Researcher: The target is a PIN domain protein from Hyphomicrobiales, with this sequence: MTSTFFLDTNVLIYSRDPGAKQKQERAKIWLNALIETKPPVINLQVINEFCHVALRKLPHLDVETVRADAEGLRIWGDTPIDYETLTDAWQIREAAGYQWFDCVLLAAAQNLGCSHFLSEDMRHGHVVNGIIIVNPFIALPGDFMLRD

The starting design is a 93-residue minibinder: MARRLTPEERERLEAFERVRAKAAYFFYLLLVEPDVSSERLFEVLEEIKDLLAEFKRDFKELADEDDEDIEEAIRLYEIVVELFRREVRRRRR

A model of the two together, with the target as the first chain:
């Protein structure tokens, strides 16, 4: 069975940021590997955060490009955050102690049936409610992608 | 607990996943591969369009009413294909 990865916003931002250098390279490697096996999963909050960060920190992307990218990102997922997800995030917060937005995204990933969460900011290898957290700058996709 | 899929349900899900994968691949190319040609991008867009038409022709009549998520995704992919046909031209001017 192919793993399903929920994607943290920073991976998308690094992929579009030439200034991130090695992090851009690693983000592209991960995105390519996921596309070759099973497309990454995101939600509406990730799309919203992408727009916010891109407009501030990626001036080489004009507004029309960021807007169109946001529309295309919906292909990877655009489920909104509902209050039940926030309720689930409180349980994750109590169990794992991560920052609030990370708990909300983990709860969203759980509700979307993801098996893995690709994140720089949480502990690599930590399992939260059956979701394995993977740091894209510690692990390579070969550890996860071509399993049958 | 997930129930076992019938052969028809499995076939339909696999066909849908081909559409999703091709659409996701198109956006990956547009997003992170600036050197890819306009010709290649339009080729992939046509592949998505063909897969969408094939899926609708071959599997729409087999779907029961509980497949609303797939139907919604198909509508999204059709809209995005048309949007990105224009967007490819805009970015390559």
């Amino acid at each position: 069975m192919t793993s399903t990865f929920f994607l943290d916003t920073n991976v998308l931002i690094y992929s579009r940021d030439p200034g991130a250098k090695q992090k851009q390279e690693r983000a592209k490697i991960w995105l390519n590997a996921l596309i070759e096996t099973k497309p990454p999963v995101i939600n509406l909050q990730v799309i919203n955060e992408f727009c916010h960060v891109a407009l501030r920190k990626l001036p080489h992307l004009d507004v029309e490009t960021v807007r169109a990218d946001a529309e295309g990102l919906r292909i990877w997922g655009d489920t909104p955050i509902d209050y039940e997800t926030l309720t689930d995030a409180w349980q994750i917060r109590e169990a794992a102690g991560y920052q609030w937005f990370d708990c909300v995204l983990l709860a969203a990933a759980q509700n979307l049936g993801c098996s893995h969460f690709l994140s720089e900011d949480m502990r690599h290898g930590h399992v939260v409610n059956g979701i394995i957290i993977v740091n894209p700058f510690i692990a390579l996709p070969g550890d996860f992608m071509l399993r049958d | 607990m997930a129930r076992r899929l019938t052969p028809e349900e499995r076939e339909r899900l696999e066909a849908f996943e081909r559409v999703r994968a091709k659409a996701a691949y198109f956006f990956y190319l547009l997003l992170v591969e600036p050197d890819v040609s306009s010709e290649r991008l339009f080729e992939v867009l046509e592949e998505i369009k063909d897969l969408l038409a094939e899926f609708k022709r071959d599997f729409k009549e087999l779907a029961d009413e509980d497949d609303e998520d797939i139907e919604e995704a198909i509508r999204l992919y059709e809209i995005v294909v048309e949007l990105f046909r224009r967007e490819v031209r805009r970015r390559r001017r």

How does it sit?

Modeller: All the structures and binding effects we discuss are predicted, not measured. The binder uses its first and third helices. On helix 1, Y25 and Y28 lie against target I35, F27 nestles among target D69, G72, L73 and W76, and L31 reaches target R16. On helix 3, Y77 and V80 cover target I75, L83 and F84 continue along the same target helix, and R90 and R91 pair with acidic target residues.

Researcher: What does R20Q+Y25D do to the binder?

Modeller: R20 only grazes target P39, while Y25 rests on target I35. Together the mutations are predicted to diminish binding sharply, and no reliable pose emerges. A carboxylate is probably a poor partner for isoleucine, though the two changes aren't separated. The starting design remains the parent, the best design so far, on which mutations are made.

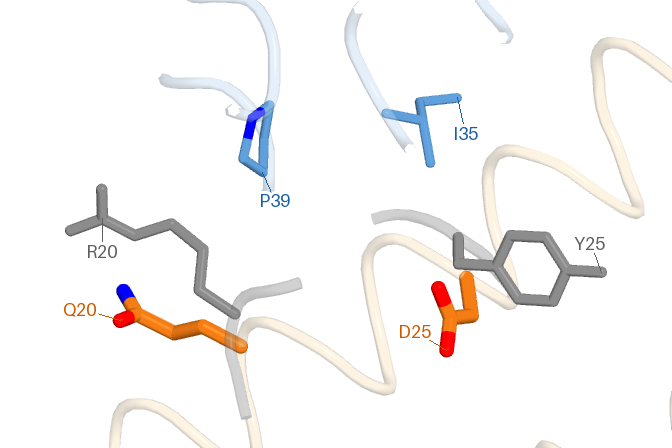
R20Q+Y25D beside target I35 and P39, with old side chains gray, new ones orange and target residues blue. Dashes in these pictures mark polar contacts in a single prediction; the text counts only contacts that most of the models share.

Researcher: And L83V, on helix 3?

Modeller: L83 leans on target E71. The predicted effect is strongly negative. Valine touches target A68 and E71, but binder F84 loses target A68 and binder L31 loses target W76. A shorter, beta-branched residue may seat the helix differently, with consequences across the interface.

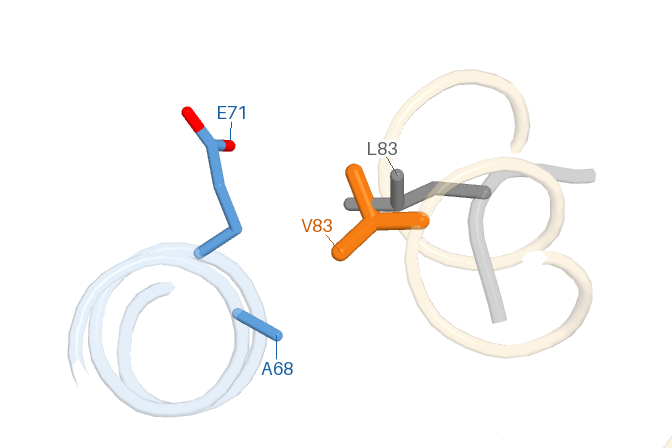
L83V with target A68 and E71.

Researcher: What happens with Y28G?

Modeller: Y28 spans target L31, N32 and I35. Removing its side chain is expected to reduce affinity. Glycine scarcely reaches target I35 and W76, and the binder shifts, trading several contacts for others. Those gains apparently can't replace the ring's coverage.

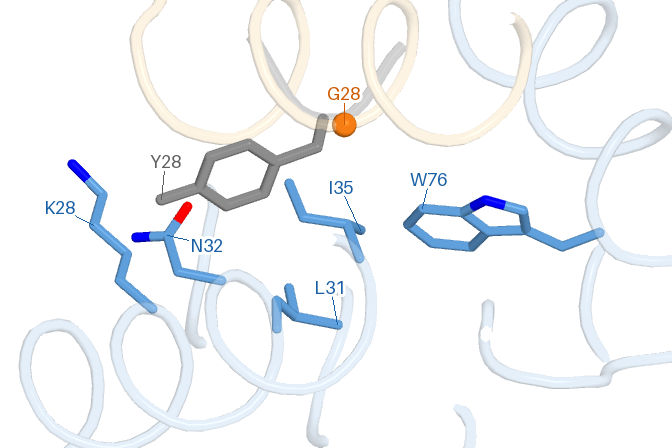
Y28G among target K28, L31, N32, I35 and W76.

Researcher: And the same substitution on helix 3, Y77G?

Modeller: Y77 sits against target I75. This is predicted to be severely damaging, and the binder can't be placed with confidence. Glycine removes a nonpolar surface and tends to loosen helices, and either could matter.

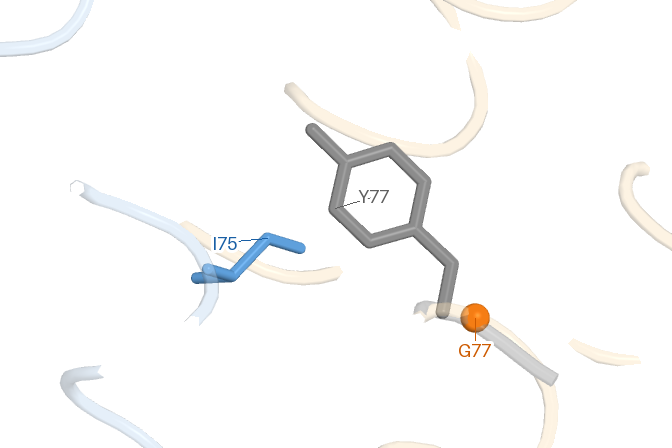
Y77G next to target I75.

Researcher: How about A24L+L31D?

Modeller: A24 touches target P39. Binder L31 lies on target R16 and W76, and its backbone hydrogen-bonds to that arginine. The pair is predicted to be highly deleterious, leaving no dependable pose. Aspartate might look like a partner for arginine, but stripping water from it beside tryptophan could be costly. The new leucine may contribute too.

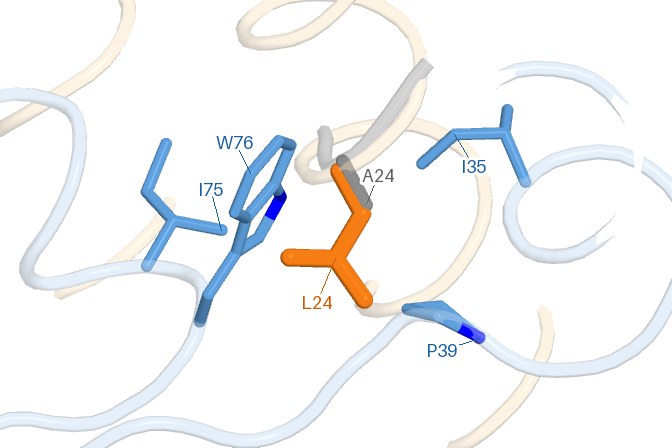
A24L, laid onto the parent's pose, with target I35, P39, I75 and W76.

Researcher: What about Y28F?

Modeller: That takes only the hydroxyl off the ring covering target L31, N32 and I35. It is predicted to diminish binding. Phenylalanine keeps those neighbours, but binder L76 loses target R74 and binder F84 loses target A68. The hydroxyl may help position the binder, perhaps through polar target N32.

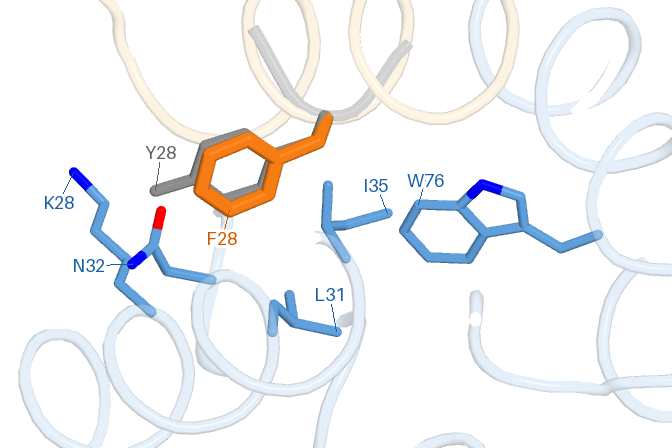
Y28F with target K28, L31, N32, I35 and W76.

Researcher: What does A21M+L83V give?

Modeller: A21 just brushes target P39, and L83 contacts target E71. The predicted effect is negative. Methionine settles on target P39 and valine meets target A68 and E71, while binder F84 leaves A68 and binder R91 loses its salt bridge to target D69. The setback is smaller than with L83V alone, so methionine may compensate in part.

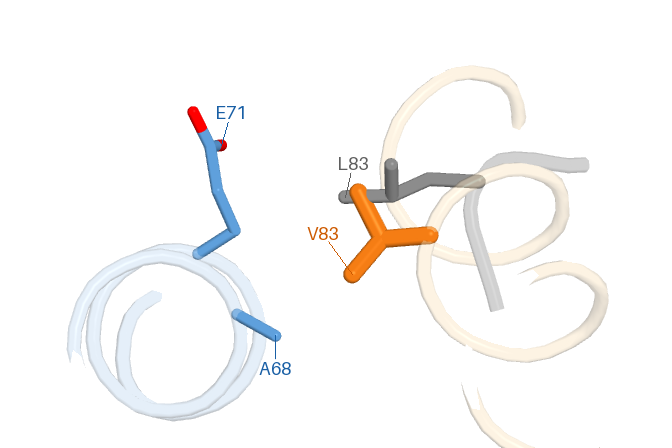
The L83V mutation of this pair, near target A68 and E71.

Researcher: And L31K in the binder?

Modeller: That replaces the leucine lying on target R16 and W76. It is expected to reduce affinity greatly, and no convincing complex results. Lysine would put a positive charge beside the arginine, so repulsion is a plausible cause.

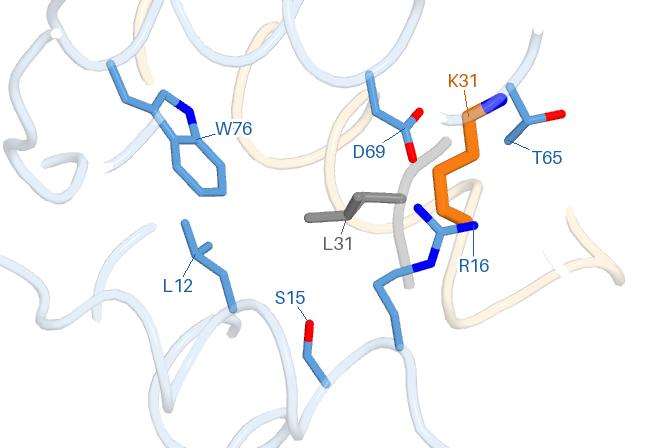
L31K, overlaid on the parent's pose, near target R16, D69 and W76.

Researcher: How does Y77M fare?

Modeller: The tyrosine's partner is target I75. The swap is predicted to be damaging. Methionine still reaches I75, but binder F84 comes away from target A68 and G72. It fares better than glycine, suggesting that a flexible nonpolar chain does part of the ring's job.

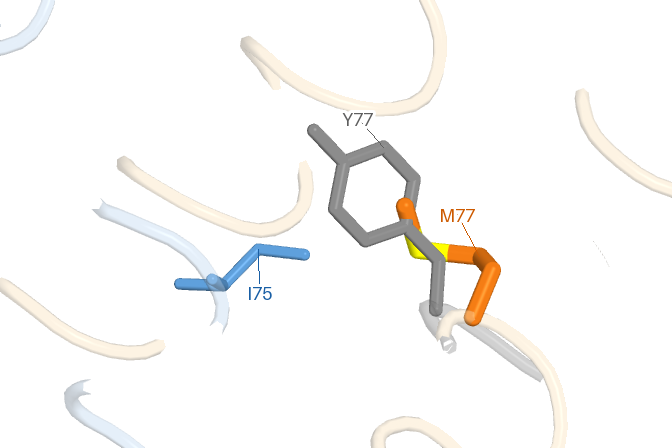
Y77M beside target I75.

Researcher: What about Y25R?

Modeller: Y25 covers target I35. Arginine here is predicted to be strongly deleterious, with no trustworthy pose. Taken with the design containing Y25D, this suggests that the nonpolar patch suits neither charge.

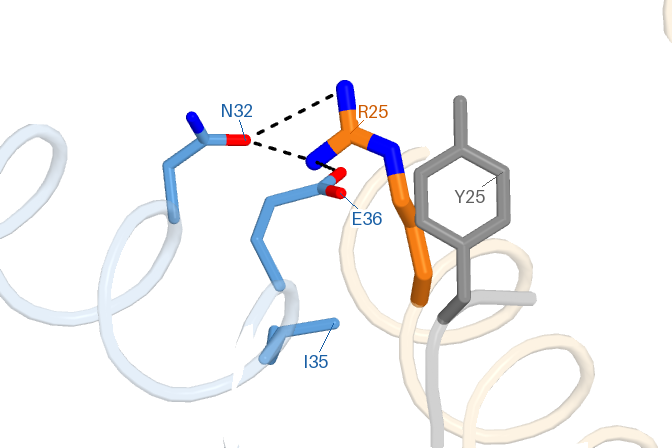
Y25R with target N32, I35 and E36.

Researcher: And A24L+V32R?

Modeller: A24 meets target P39, while V32 rests against target K28 and hydrogen-bonds to it through the backbone. The predicted effect is very negative, and the binder's placement becomes uncertain. Arginine might repel that lysine, or leucine might fit poorly; neither mutation appears alone.

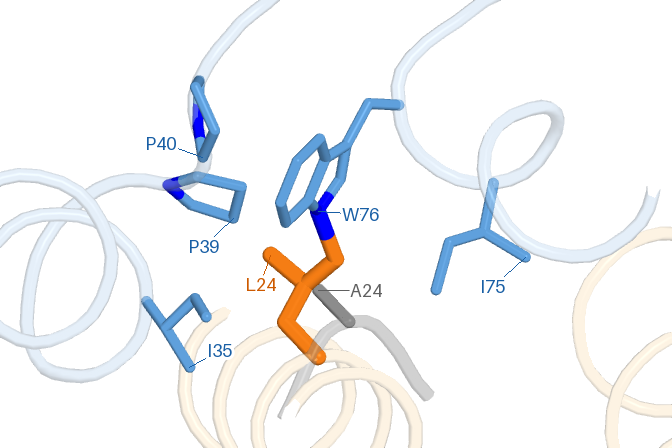
A24L amid target I35, P39, P40, I75 and W76.

Researcher: What comes of A24H+R91N?

Modeller: A24 again starts on target P39. R91 forms a salt bridge with target D69 but also lies near the positive target R16. The combination is predicted to diminish binding heavily, with no well-defined pose. Losing the bridge or burying a polar ring could each be responsible.

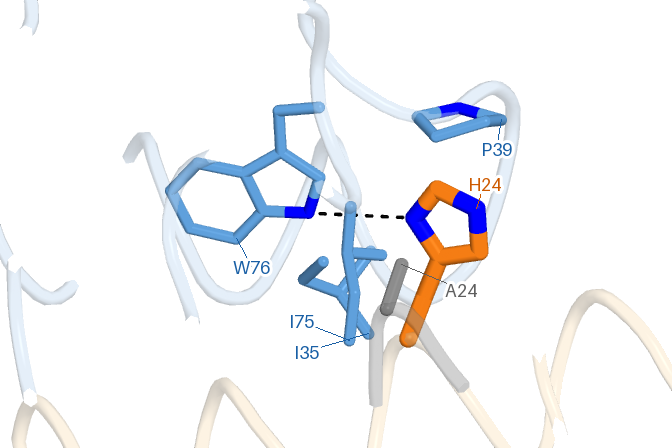
A24H with target I35, P39, I75 and W76.

Researcher: And A24W by itself?

Modeller: Replacing the methyl group on target P39 with an indole is expected to reduce affinity. Tryptophan does find room, touching target P39, I75 and W76 and hydrogen-bonding to the I75 backbone. These added contacts don't explain the decline.

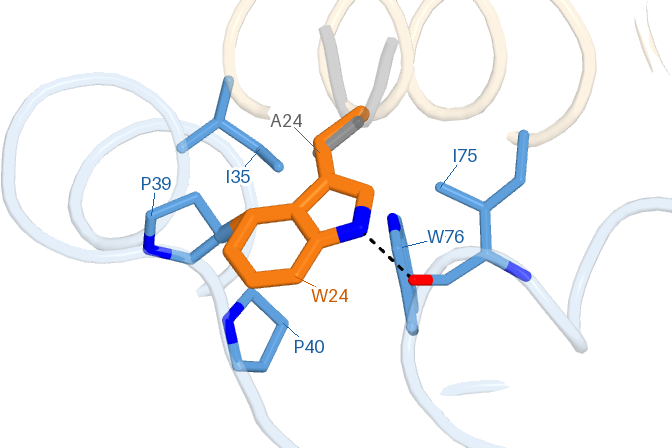
A24W among target I35, P39, P40, I75 and W76.

Researcher: What does L31T do in the binder?

Modeller: Leucine contacts target R16 and W76, with a backbone hydrogen bond to R16. Threonine is predicted to boost binding, and this design becomes the parent. T31 stays against target R16 without the other interactions, and the pose shifts. Binder R75 gains a salt bridge to target D78, though it also nears the positive target R74. Binder L76 moves from target R74 to I75, which binder A23 and Y77 release. A small, uncharged polar residue may suit the arginine's surroundings, or the benefit may come from the new seating.

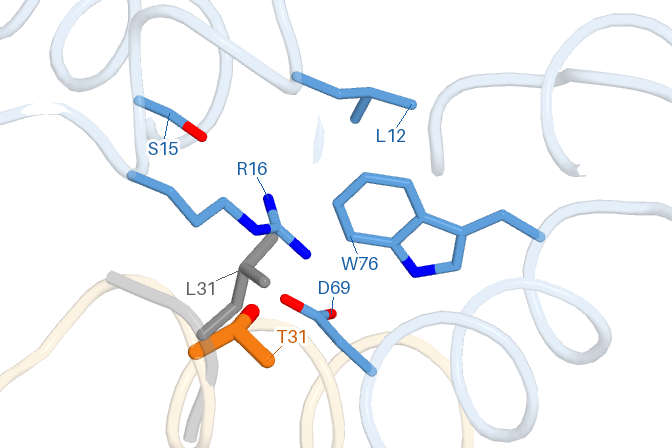
L31T with target L12, S15, R16, D69 and W76.

Researcher: On that parent, what about R75K+V80A?

Modeller: R75 lies near target R74 and pairs with target D78, and V80 now hardly reaches target I75. The pair is predicted to be advantageous and is carried forward. Lysine keeps the same charged neighbours, and alanine remains marginal to I75. Binder I79 gains contact with target R74, although binder E72 approaches the like-charged target D78 and binder F27 loses target D69. Smaller side chains may let helix 3 settle better, but neither mutation can be credited alone.

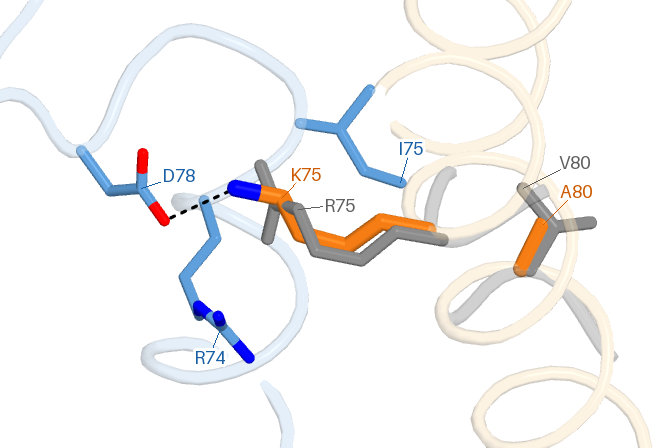
R75K+V80A beside target R74, I75 and D78.

Researcher: How does Y28K compare?

Modeller: In this parent Y28 covers target L31, N32 and I35 and hydrogen-bonds to N32. Lysine is predicted to be very damaging. It retains a hydrogen bond to N32 and contact with I35 but gives up target L31. Binder V32 also slips off target K28, and binder A24 loses a backbone hydrogen bond to target W76. Hydrogen bonding without the broad ring seems insufficient.

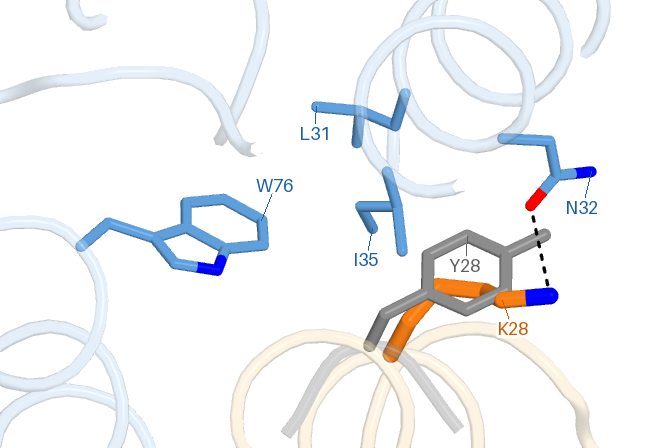
Y28K with target L31, N32, I35 and W76.

Researcher: And P34V?

Modeller: P34 is in a binder loop with no lasting target contact. The mutation is predicted to be neutral, so the parent stays. Valine makes no consistent contact either, which probably explains the indifference.

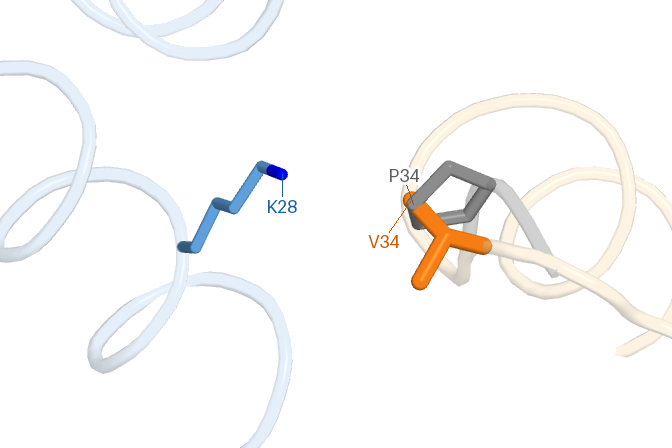
P34V shown with target K28.

Researcher: What happens with F27H?

Modeller: F27 now lies against target G72, L73 and W76. Histidine is expected to enhance affinity, and it is kept. It preserves the contacts with G72 and L73 while hydrogen-bonding to target W76 and to both the side chain and backbone of target D69. Binder R20 engages the backbone of target P39 and P40, and binder E72 moves away from target D78, though binder A24 loses its P39 contact and its bond to W76. The likely advantage is a ring that both fills the site and satisfies its polar groups.

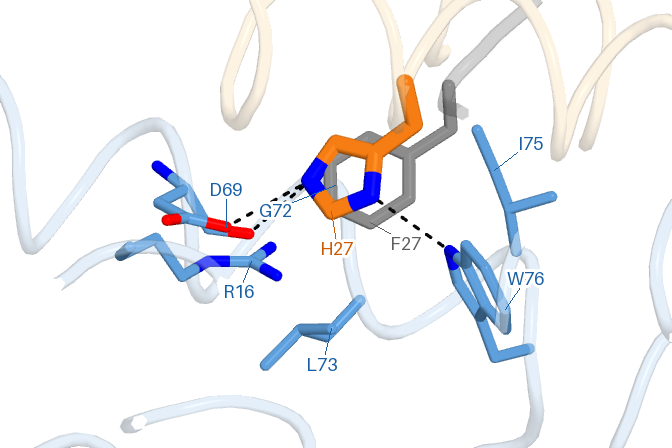
F27H among target R16, D69, G72, L73, I75 and W76.

Researcher: Which design comes out best overall?

Modeller: The one carrying F27H+L31T+R75K+V80A, a combination predicted to boost binding greatly over the start, with a confidently modelled interface. Its sequence is: MARRLTPEERERLEAFERVRAKAAYFHYLLTVEPDVSSERLFEVLEEIKDLLAEFKRDFKELADEDDEDIEEAIKLYEIAVELFRREVRRRRR

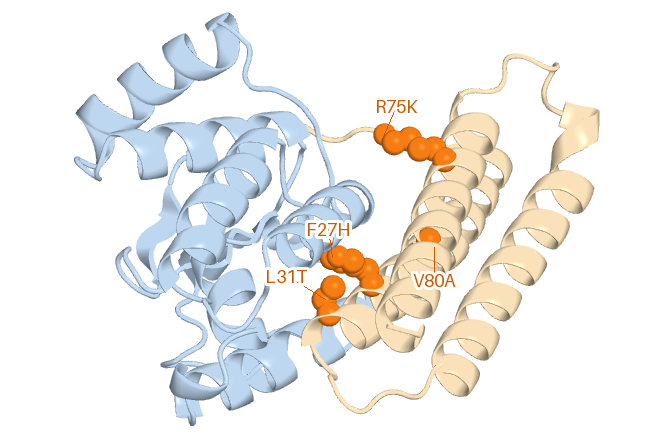
The final complex, with the target pale blue, the binder pale orange and side chains that differ from the start as orange spheres.

Researcher: So what does this target want from a binder?

Modeller: On helix 1, the predictions favor tyrosines at 25 and 28 over target I35, with Y28 supplying both a ring and a hydrogen bond to target N32. They favor histidine at 27, bonding to target D69 and W76, and small, uncharged threonine at 31, which in the final model hydrogen-bonds to target R16. Alanine remains the preferred residue at 24, while binder V32 and E33 meet target K28 through packing and a salt bridge.

On helix 3, they favor nonpolar L76 and I79 against target I75, leucine over valine at 83 by target A68 and G72, and K75 pairing with target D78, accompanied by alanine at 80. Tyrosine at 77 is preferred in the starting pose, although it later leaves the interface.

They argue against replacing those tyrosines, placing charges at 25, 28 or 31, and enlarging 24 just to add contacts.